Reshaping an antibody Fv against a Bdellovibrio BON domain-containing protein

A methionine on one of the helices of this Bdellovibrio BON domain-containing protein gives the site a greasy centre amid mostly charged and polar side chains.

Target: MIKRLIIIFSLTLSSVGFAKTAEDQGRNARDTELTRSIREQIVADQNLSMRAKNITIISKNGLVTLKGAVATNQEQSRVEEIAKKSSGTKSVVNQTEVSTNY

Starting Fv: VH: EVQLVESGPALVKPTQTLTLTCSFSGFSLSDGMTIESWIRQPPGKALEWLALIMEVEGLHYITYSSSLKTRLTISKDTSKSQVVLTMTNMDPVDTATYYCARIQYDPDEYVYMFGLWGRGTLVTVSS VL: QPVLTQPPSASGTPGQRVTISCSGSSSNIGRSIVSWYQQVPGTAPKLLIYGKNKRPSGVPDRFSGSKSATSASLAISGLQSEDEADYYCAAFDEFLSNAYVFGGGTKLTVL

Folding the sequences together gives this model.
């Protein structure tokens, strides 16, 4: 099947979540700054894997969507916590998946 | 077309600081993340990983070999297409060929590997 | 720090199958993929095998890789004289340090 479907169960337009497209991300200053702030905190976190640091972060009107792979359940919870605590977040949809290399 | 070229001094005296520059071209294909790394190889010996720098949307994340961490600094200047490695307190045992490499990943398998290598530059540490 | 162990040398005659092992702690090998690199003397290393058993364009299909819980193996079938080189395994330790570790290398001699 198509490799944009690393998410094996993808039955929807989920490829948008991996593309980091401007169509989903809010273009105003508040949404742009929220995404940047969440990324900055995730990248700075010394206990997060490189995989987690490269997840897709989409912010629109205070709704934050997280997509991609993380290495552990603890990482999945940690990236959600970072997003929830960020100034301007109204709600978080965590669509990340815990994925192992084999 | 993608290339990596190492530059720096061929000879360094003991105790001096080594500065190596990796210049890269053809990397303007932005996908939001790039990773560059330094590896060394003493003559006739094994490859030894030194450091990496990951850039995600203008932010940098850096890791170092644990045994050499106190002697290494890696930085990246995206506007110059350069990655710089600094290694302090050089000793003759640090004589090696130093390689710059790009770490690439396969998004289908979430695997990171050294897909592109520079030709290497020999650095001799001698009085 | 994690260690990847390879035999220092291996040998075979043309046409034979040779395997090169790469052994590490279960945290390294069991959580990450080992990749393999070929280094012809005097040249930079090049990527040979990655993923479950993927080869970059230009690498012959007589090169293959496999992995178990604590070890990995590179196999070269139909051995040829140009296969005489050094071979390195490497693994990324995503869970402890976000750091790479190379094996000690194996010098392959074609007799």
């Amino acid at each position: 099947m198509i490799k944009r479907l690393i998410i094996i169960f993808s039955l929807t337009l989920s490829s948008v979540g991996f593309a980091k497209t401007a169509e989903d991300q809010g273009r105003n200053a508040r949404d742009t700054e929220l995404t940047r702030s969440i990324r900055e905190q995730i990248v700075a976190d010394q206990n997060l894997s490189m995989r987690a640091k490269n997840i897709t972060i989409i912010s629109k009107n205070g709704l934050v969507t997280l997509k991609g792979a993380v290495a552990t359940n603890q990482e999945q919870s940690r990236v959600e916590e970072i997003a929830k605590k960020s100034s301007g977040t109204k709600s978080v949809v965590n669509q990340t998946e815990v994925s192992t290399n084999y | 077309e993608v290339q990596l070229v190492e530059s720096g001094p061929a000879l360094v005296k003991p105790t001096q600081t080594l500065t190596l520059t990796c210049s890269f071209s053809g990397f303007s294909l932005s996908d939001g993340m790039t990773i560059e790394s330094w590896i060394r190889q003493p003559p006739g010996k094994a490859l030894e990983w030194l450091a990496l720098i990951m850039e995600v949307e203008g932010l940098h994340y850096i890791t170092y070999s644990s045994s050499l961490k106190t002697r290494l600094t890696i930085s990246k200047d995206t506007s110059k297409s350069q990655v710089v490695l600094t290694m302090t307190n050089m000793d003759p045992v640090d004589t090696a060929t130093y390689y710059c490499a790009r770490i690439q990943y396969d998004p289908d398998e979430y695997v990171y590997m050294f897909g592109l290598w520079g030709r290497g530059t020999l650095v001799t540490v001698s009085s | 720090q994690p260690v990847l162990t390879q035999p220092p040398s291996a040998s075979g005659t043309p046409g034979q199958r040779v395997t090169i092992s790469c052994s590490g702690s279960s945290s390294n090998i069991g959580r990450s993929i080992v990749s393999w690199y070929q280094q012809v003397p005097g040249t930079a290393p090049k990527l040979l095998i990655y993923g479950k058993n993927k080869r970059p364009s230009g690498v012959p299909d007589r090169f293959s890789g496999s992995k178990s819980a604590t070890s990995a193996s590179l196999a070269i079938s139909g051995l040829q004289s140009e296969d005489e080189a050094d071979y390195y395994c490497a693994a990324f330790d995503e869970f402890l340090s976000n750091a790479y570790v190379f094996g000690g290398g194996t010098k392959l001699t074609v007799l």

Every structure and outcome here is a model's prediction, with nothing measured at the bench. Numbering is sequential along each chain. Antibody residues are marked heavy or light, and the rest belong to the target.

At the start, heavy Ile35, Leu52, Met54, Tyr61 and Tyr112 and light Phe92 and Asn98 surround that methionine, Met50. Heavy Glu57 forms a salt bridge with Arg39, and light Glu94 with Arg51. Each mutant is built on the reference, the best design so far, and compared with it.

Mutant 1. Replacing heavy Gly32 with Gln and light Asn98 with Pro is predicted to weaken binding. Heavy position 32 makes no lasting contact either way. Light Asn98, in CDR-L3, hydrogen bonds to the backbone of Leu48 and Met50, while proline has no donor and loses contact. That is the likelier cause, though the replacements are not separated.

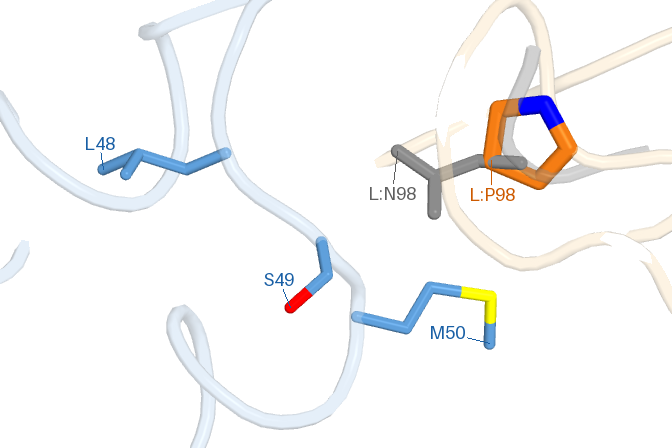
Light Asn98 to Pro, old side chain gray and new one orange, with target Leu48, Ser49 and Met50 in blue. Here and below, any dashes link polar atoms that lie close in one sampled model; a bond that most other predictions lack is treated as absent in the text.

Mutant 2. Light Asn98 to Tyr alone leaves a much weaker predicted binder. Tyrosine keeps the backbone hydrogen bonds and adds one to Ser49, but the pose shifts and heavy Tyr61 comes off Met50. Perhaps the ring is too bulky here, despite the extra bonding.

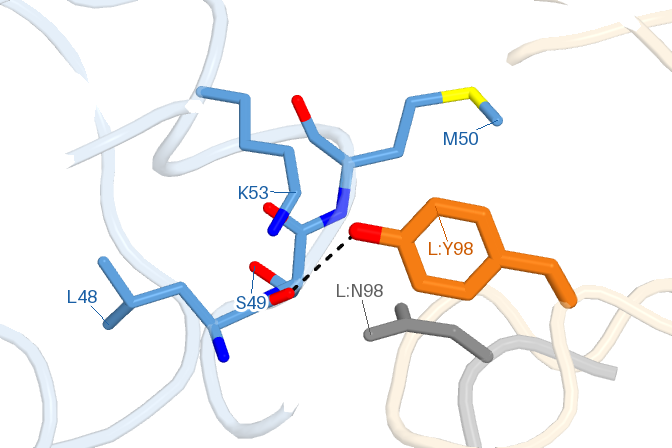
Light Asn98 to Tyr, with Leu48, Ser49, Met50 and Lys53.

Mutant 3. With heavy Tyr61 to Arg and heavy Tyr112 to Val, the complex is expected to be far less stable. Both rings lie against Met50, and heavy Tyr61 also meets Lys53. No reliable pose emerges without them, so the suspected loss of hydrophobic cover cannot be pinned on either.

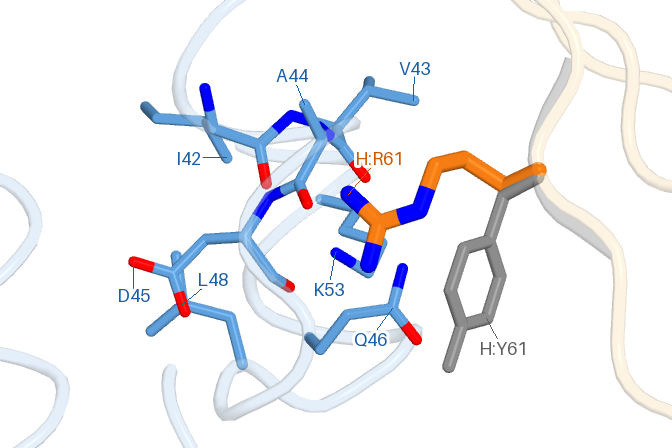
Heavy Tyr61 to Arg on the reference pose, near Val43, Gln46, Leu48 and Lys53.

Mutant 4. Modeling suggests that heavy Tyr110 to Ala costs affinity. This CDR-H3 tyrosine rests against Arg51, whereas alanine only grazes Arg51, Ser99 and Asn101 in a shifted pose. A methyl group probably has too little reach.

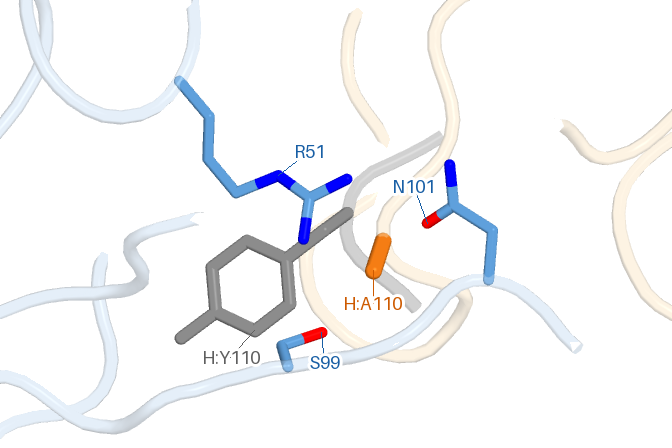
Heavy Tyr110 to Ala, with Arg51, Ser99 and Asn101.

Mutant 5. In the light Arg31 to Trp variant, predicted binding is much weaker than in the reference. The CDR-L1 arginine has no lasting contact, and tryptophan merely brushes Asn101 and Tyr102. The damage looks indirect: the pose moves, heavy Tyr110 leaves Arg51, and light Asn98 stops packing against Met50.

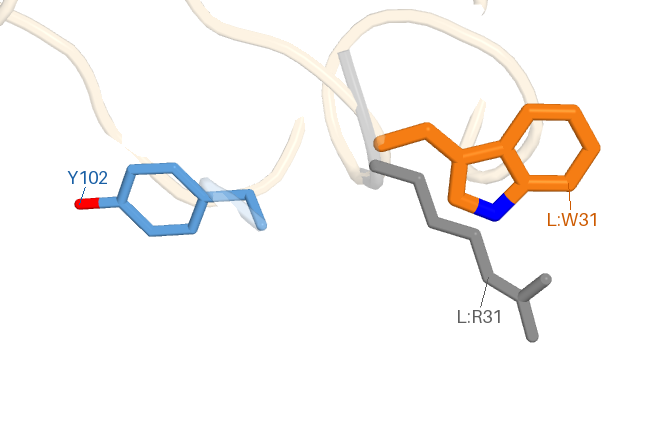
Light Arg31 to Trp, with Tyr102.

Mutant 6. Light Lys52 to Leu is predicted to weaken binding. This CDR-L2 position trades a faint touch on Tyr102 for one on Asn101. The pose shifts and light Arg31 even gains a hydrogen bond to Tyr102, so the contacts do not explain the loss.

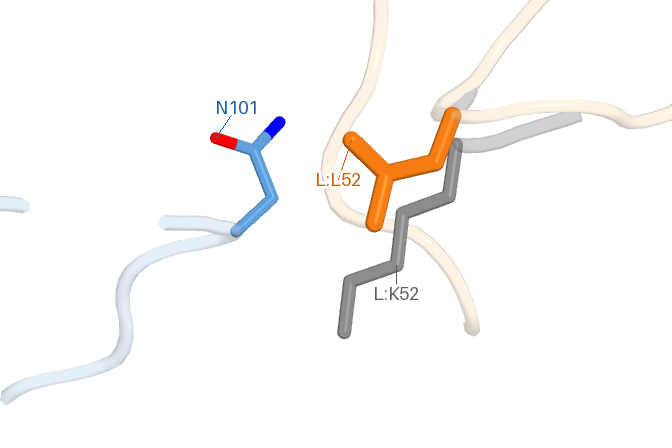
Light Lys52 to Leu, with Asn101.

Mutant 7. Heavy Leu59 to Phe with heavy Pro107 to Arg gives a stronger predicted binder, and both carry into the new reference. In CDR-H2, phenylalanine keeps leucine's contacts with Arg39, Glu40 and Val43 and also reaches Arg36. A flat ring plausibly suits the aliphatic stems along this helix. Heavy Arg107 only skims Asn54, but the pose shifts too, and neither replacement can claim the gain alone.

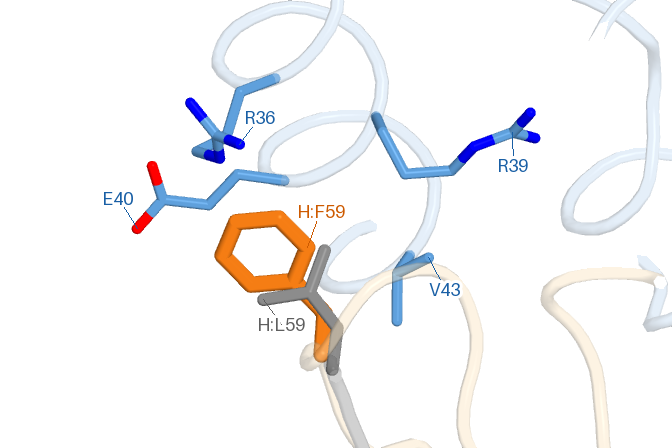
Heavy Leu59 to Phe, with Arg36, Arg39, Glu40 and Val43.

Mutant 8. If heavy Glu57 becomes Tyr, the modelled complex is far less stable. Tyrosine still lies against Arg39 but cannot form the salt bridge, and heavy Leu52 and light Asn98 lose their packing on Met50. The charge pair may help seat the wider interface.

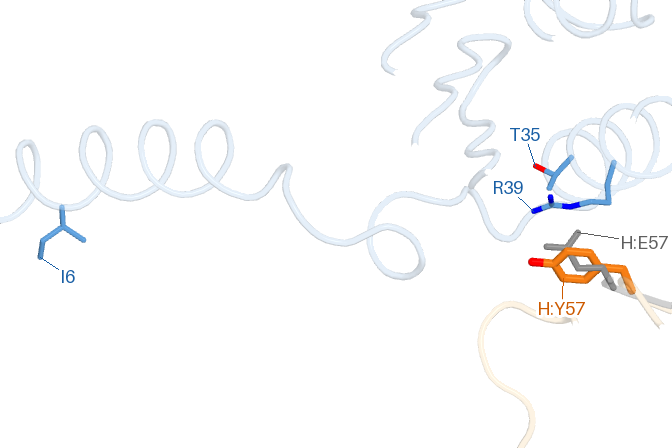
Heavy Glu57 to Tyr, with Thr35 and Arg39.

Mutant 9. Modeling suggests that heavy Tyr110 to Lys gains affinity, making this the new reference. By now the tyrosine contacts Arg51, Ala69 and Ser99, with a backbone hydrogen bond to Asn101. Lysine keeps the Ala69 contact and that bond, while heavy Tyr105 takes over against Arg51. Unlike alanine, it offers length and a positive charge, which may suit nearby Glu97.

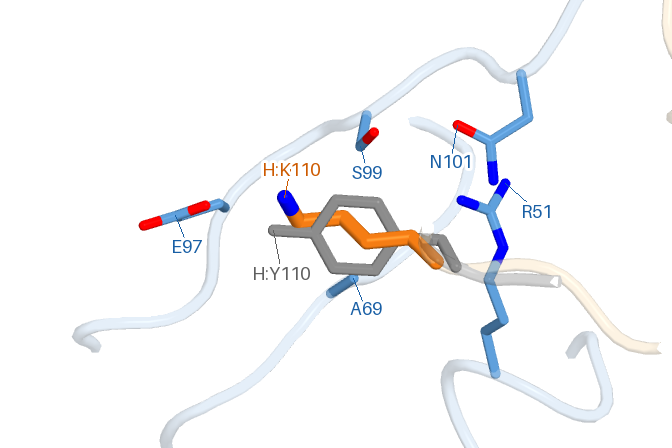
Heavy Tyr110 to Lys, with Arg51, Ala69, Glu97, Ser99 and Asn101.

Mutant 10. In the heavy Tyr112 to Asp variant, predicted binding falls far below the reference. This CDR-H3 tyrosine covers Met50 and Arg51 and hydrogen bonds to the Met50 backbone. With aspartate, the model finds no dependable pose. A short, charged group presumably cannot do either job.

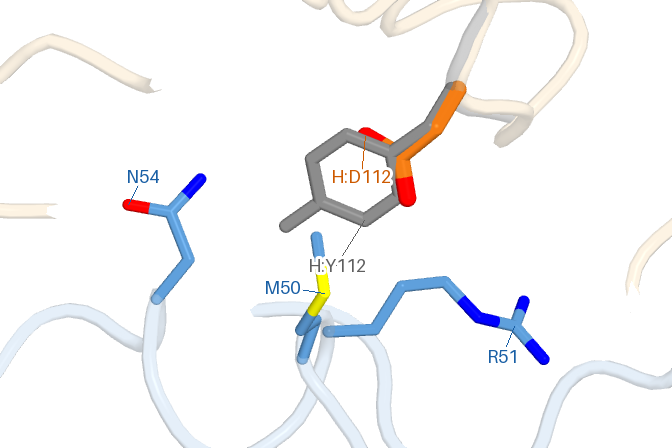
Heavy Tyr112 to Asp on the reference pose, with Met50, Arg51 and Asn54.

Mutant 11. Heavy Lys110 to Arg plus heavy Tyr112 to Trp is predicted to weaken binding sharply. Arginine keeps the Asn101 bond but loses Ala69. Tryptophan still meets Met50 but gives up the backbone bond and Arg51. Keeping a charge and a ring seems insufficient, though either replacement could be responsible.

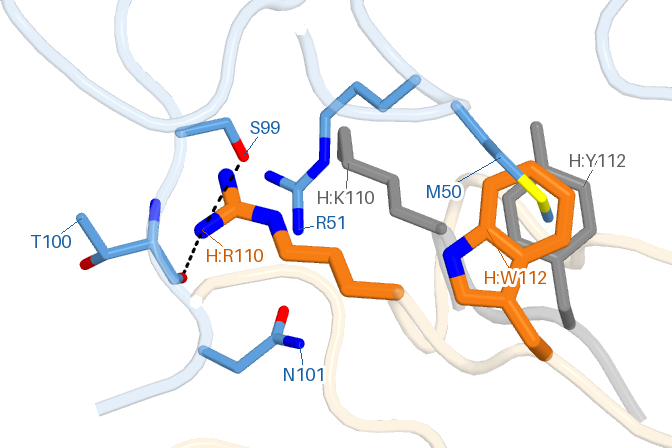
Heavy Lys110 to Arg and Tyr112 to Trp, with Met50, Arg51, Ser99 and Asn101.

Mutant 12. Heavy Tyr112 to Asn with light Asn98 to Glu leaves a far weaker predicted binder. Both original residues grip the Met50 backbone. The Fv now docks differently, with heavy Asn112 against Ala29 and light Glu98 paired with Lys60, suggesting that the original pair helps fix its position.

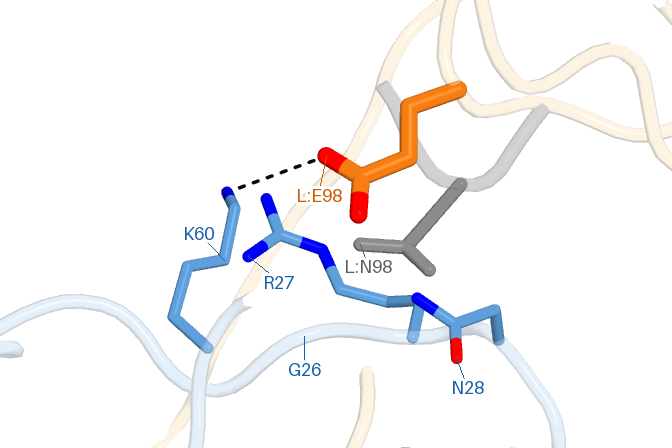
Light Asn98 to Glu, with Gly26, Arg27, Asn28 and Lys60.

Mutant 13. Given heavy Val56 to Thr, heavy Tyr105 to Lys and light Ile33 to Val, the complex is expected to be much less stable. The old side chains pack against Arg39 and Val43, Arg51, and Asn101 respectively, while the new ones hardly reach the target. Heavy Tyr112 also loses its Met50 hydrogen bond. Thinner packing at several places may add up.

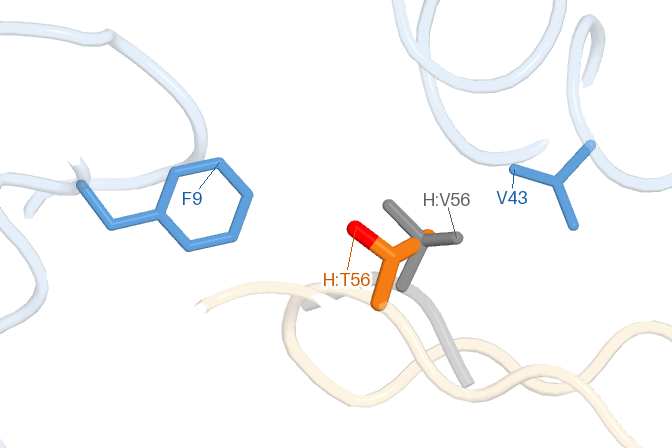
Heavy Val56 to Thr, with Phe9 and Val43.

Mutant 14. Modeling suggests that heavy Ile35 to Val, heavy Leu52 to Val and light Asn98 to Asp together cost a great deal of affinity. Heavy Val35 meets Met50 more fully than isoleucine does, but the other two positions lose contact. Aspartate has asparagine's shape without its donor group, and valine is shorter than leucine, so both are suspects.

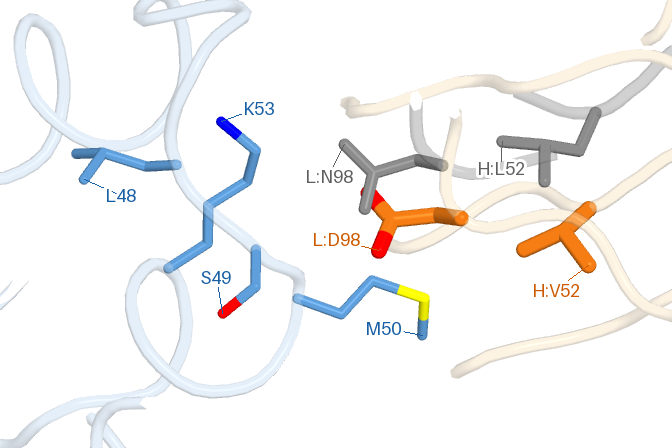
Light Asn98 to Asp and heavy Leu52 to Val, with Leu48, Ser49, Met50 and Lys53.

Mutant 15. With heavy Leu52 to Trp, Phe59 to His and Tyr61 to Glu, predicted binding is far weaker than in the reference. These CDR-H2 residues normally cover Met50, Lys53 and the helix around Arg39. No trustworthy pose results, so crowding and lost hydrophobic surface are only guesses.

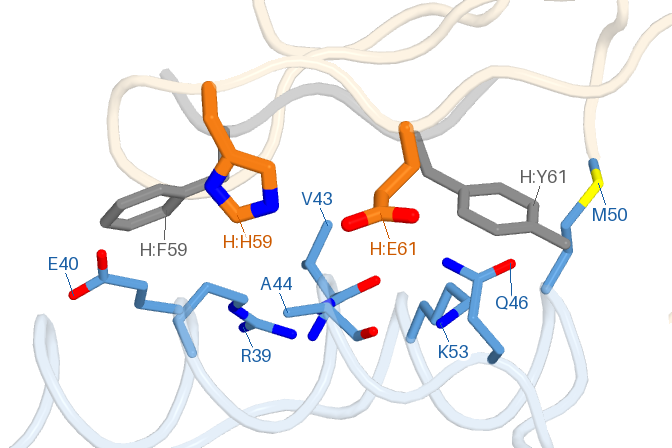
Heavy Phe59 to His and Tyr61 to Glu on the reference pose, with Arg39, Val43, Met50 and Lys53.

Mutant 16. Heavy Ile35 to Val, heavy His60 to Glu and light Ala99 to Lys are together predicted to strengthen binding, and all three enter the reference. Heavy Val35 again turns a glancing Met50 contact into real packing. Heavy position 60 still only brushes Val43, and light position 99 makes no lasting contact. New backbone hydrogen bonds link heavy Lys110 to Arg51 and light Ile33 to Asn101. The fit may be snugger overall, but no single replacement is isolated.

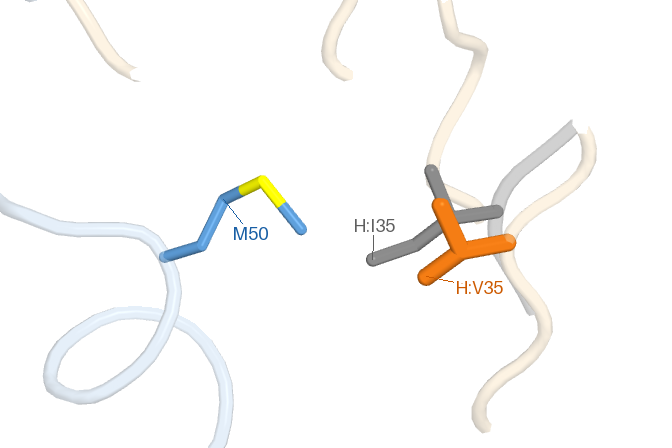
Heavy Ile35 to Val, with Met50.

Mutant 17. Heavy Tyr112 to His, light Arg31 to Thr and light Glu94 to Pro leave a much weaker predicted binder. In the reference, these residues hydrogen bond to Met50, hydrogen bond to Tyr102 and pair with Arg51, respectively. The model cannot place the mutant reliably, perhaps because all three links are disturbed at once.

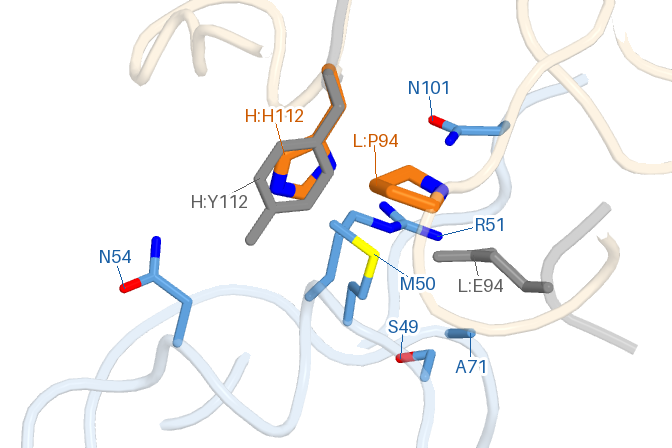
Heavy Tyr112 to His and light Glu94 to Pro on the reference pose, with Ser49, Met50 and Arg51.

Mutant 18. If light Glu94 becomes Asn, the modelled complex is less stable. Asparagine keeps the Ser49 contact but loses the Arg51 salt bridge. The pose shifts, and both backbone bonds gained in mutant 16 disappear. The negative charge probably helps hold Arg51 in place.

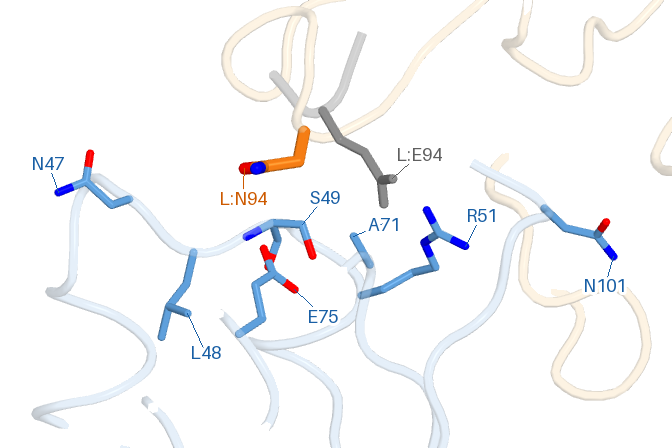
Light Glu94 to Asn, with Ser49, Arg51 and Asn101.

The best design is mutant 16, predicted to bind far better than the start. It carries heavy Val35, Phe59, Glu60, Arg107 and Lys110, plus light Lys99. Its interface is modelled with confidence and includes a salt bridge from heavy Lys110 to Glu97.

Final Fv: VH: EVQLVESGPALVKPTQTLTLTCSFSGFSLSDGMTVESWIRQPPGKALEWLALIMEVEGFEYITYSSSLKTRLTISKDTSKSQVVLTMTNMDPVDTATYYCARIQYDRDEKVYMFGLWGRGTLVTVSS VL: QPVLTQPPSASGTPGQRVTISCSGSSSNIGRSIVSWYQQVPGTAPKLLIYGKNKRPSGVPDRFSGSKSATSASLAISGLQSEDEADYYCAAFDEFLSNKYVFGGGTKLTVL

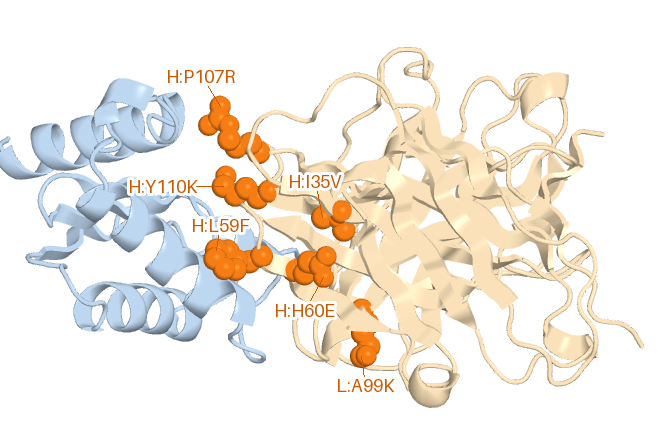
The final complex, target pale blue and binder pale orange, with side chains that differ from the start as orange spheres.

For this target, the predictions favor a close hydrophobic cup around Met50, built from heavy Val35, Leu52, Met54, Tyr61 and Tyr112 and light Phe92. Heavy Tyr112 and light Asn98 also hydrogen bond to the target backbone there, and every mutant replacing either fares worse. Around that centre, they favor complementary charges: heavy Glu57 for Arg39, light Glu94 for Arg51 and heavy Lys110 for Glu97. Phenylalanine at heavy position 59 appears to suit the helix from Arg36 to Val43, though it arrives with another replacement. The predictions argue against neutralizing those two glutamates, putting charges into the Met50 cup, or adding bulky rings at light positions 31 and 98.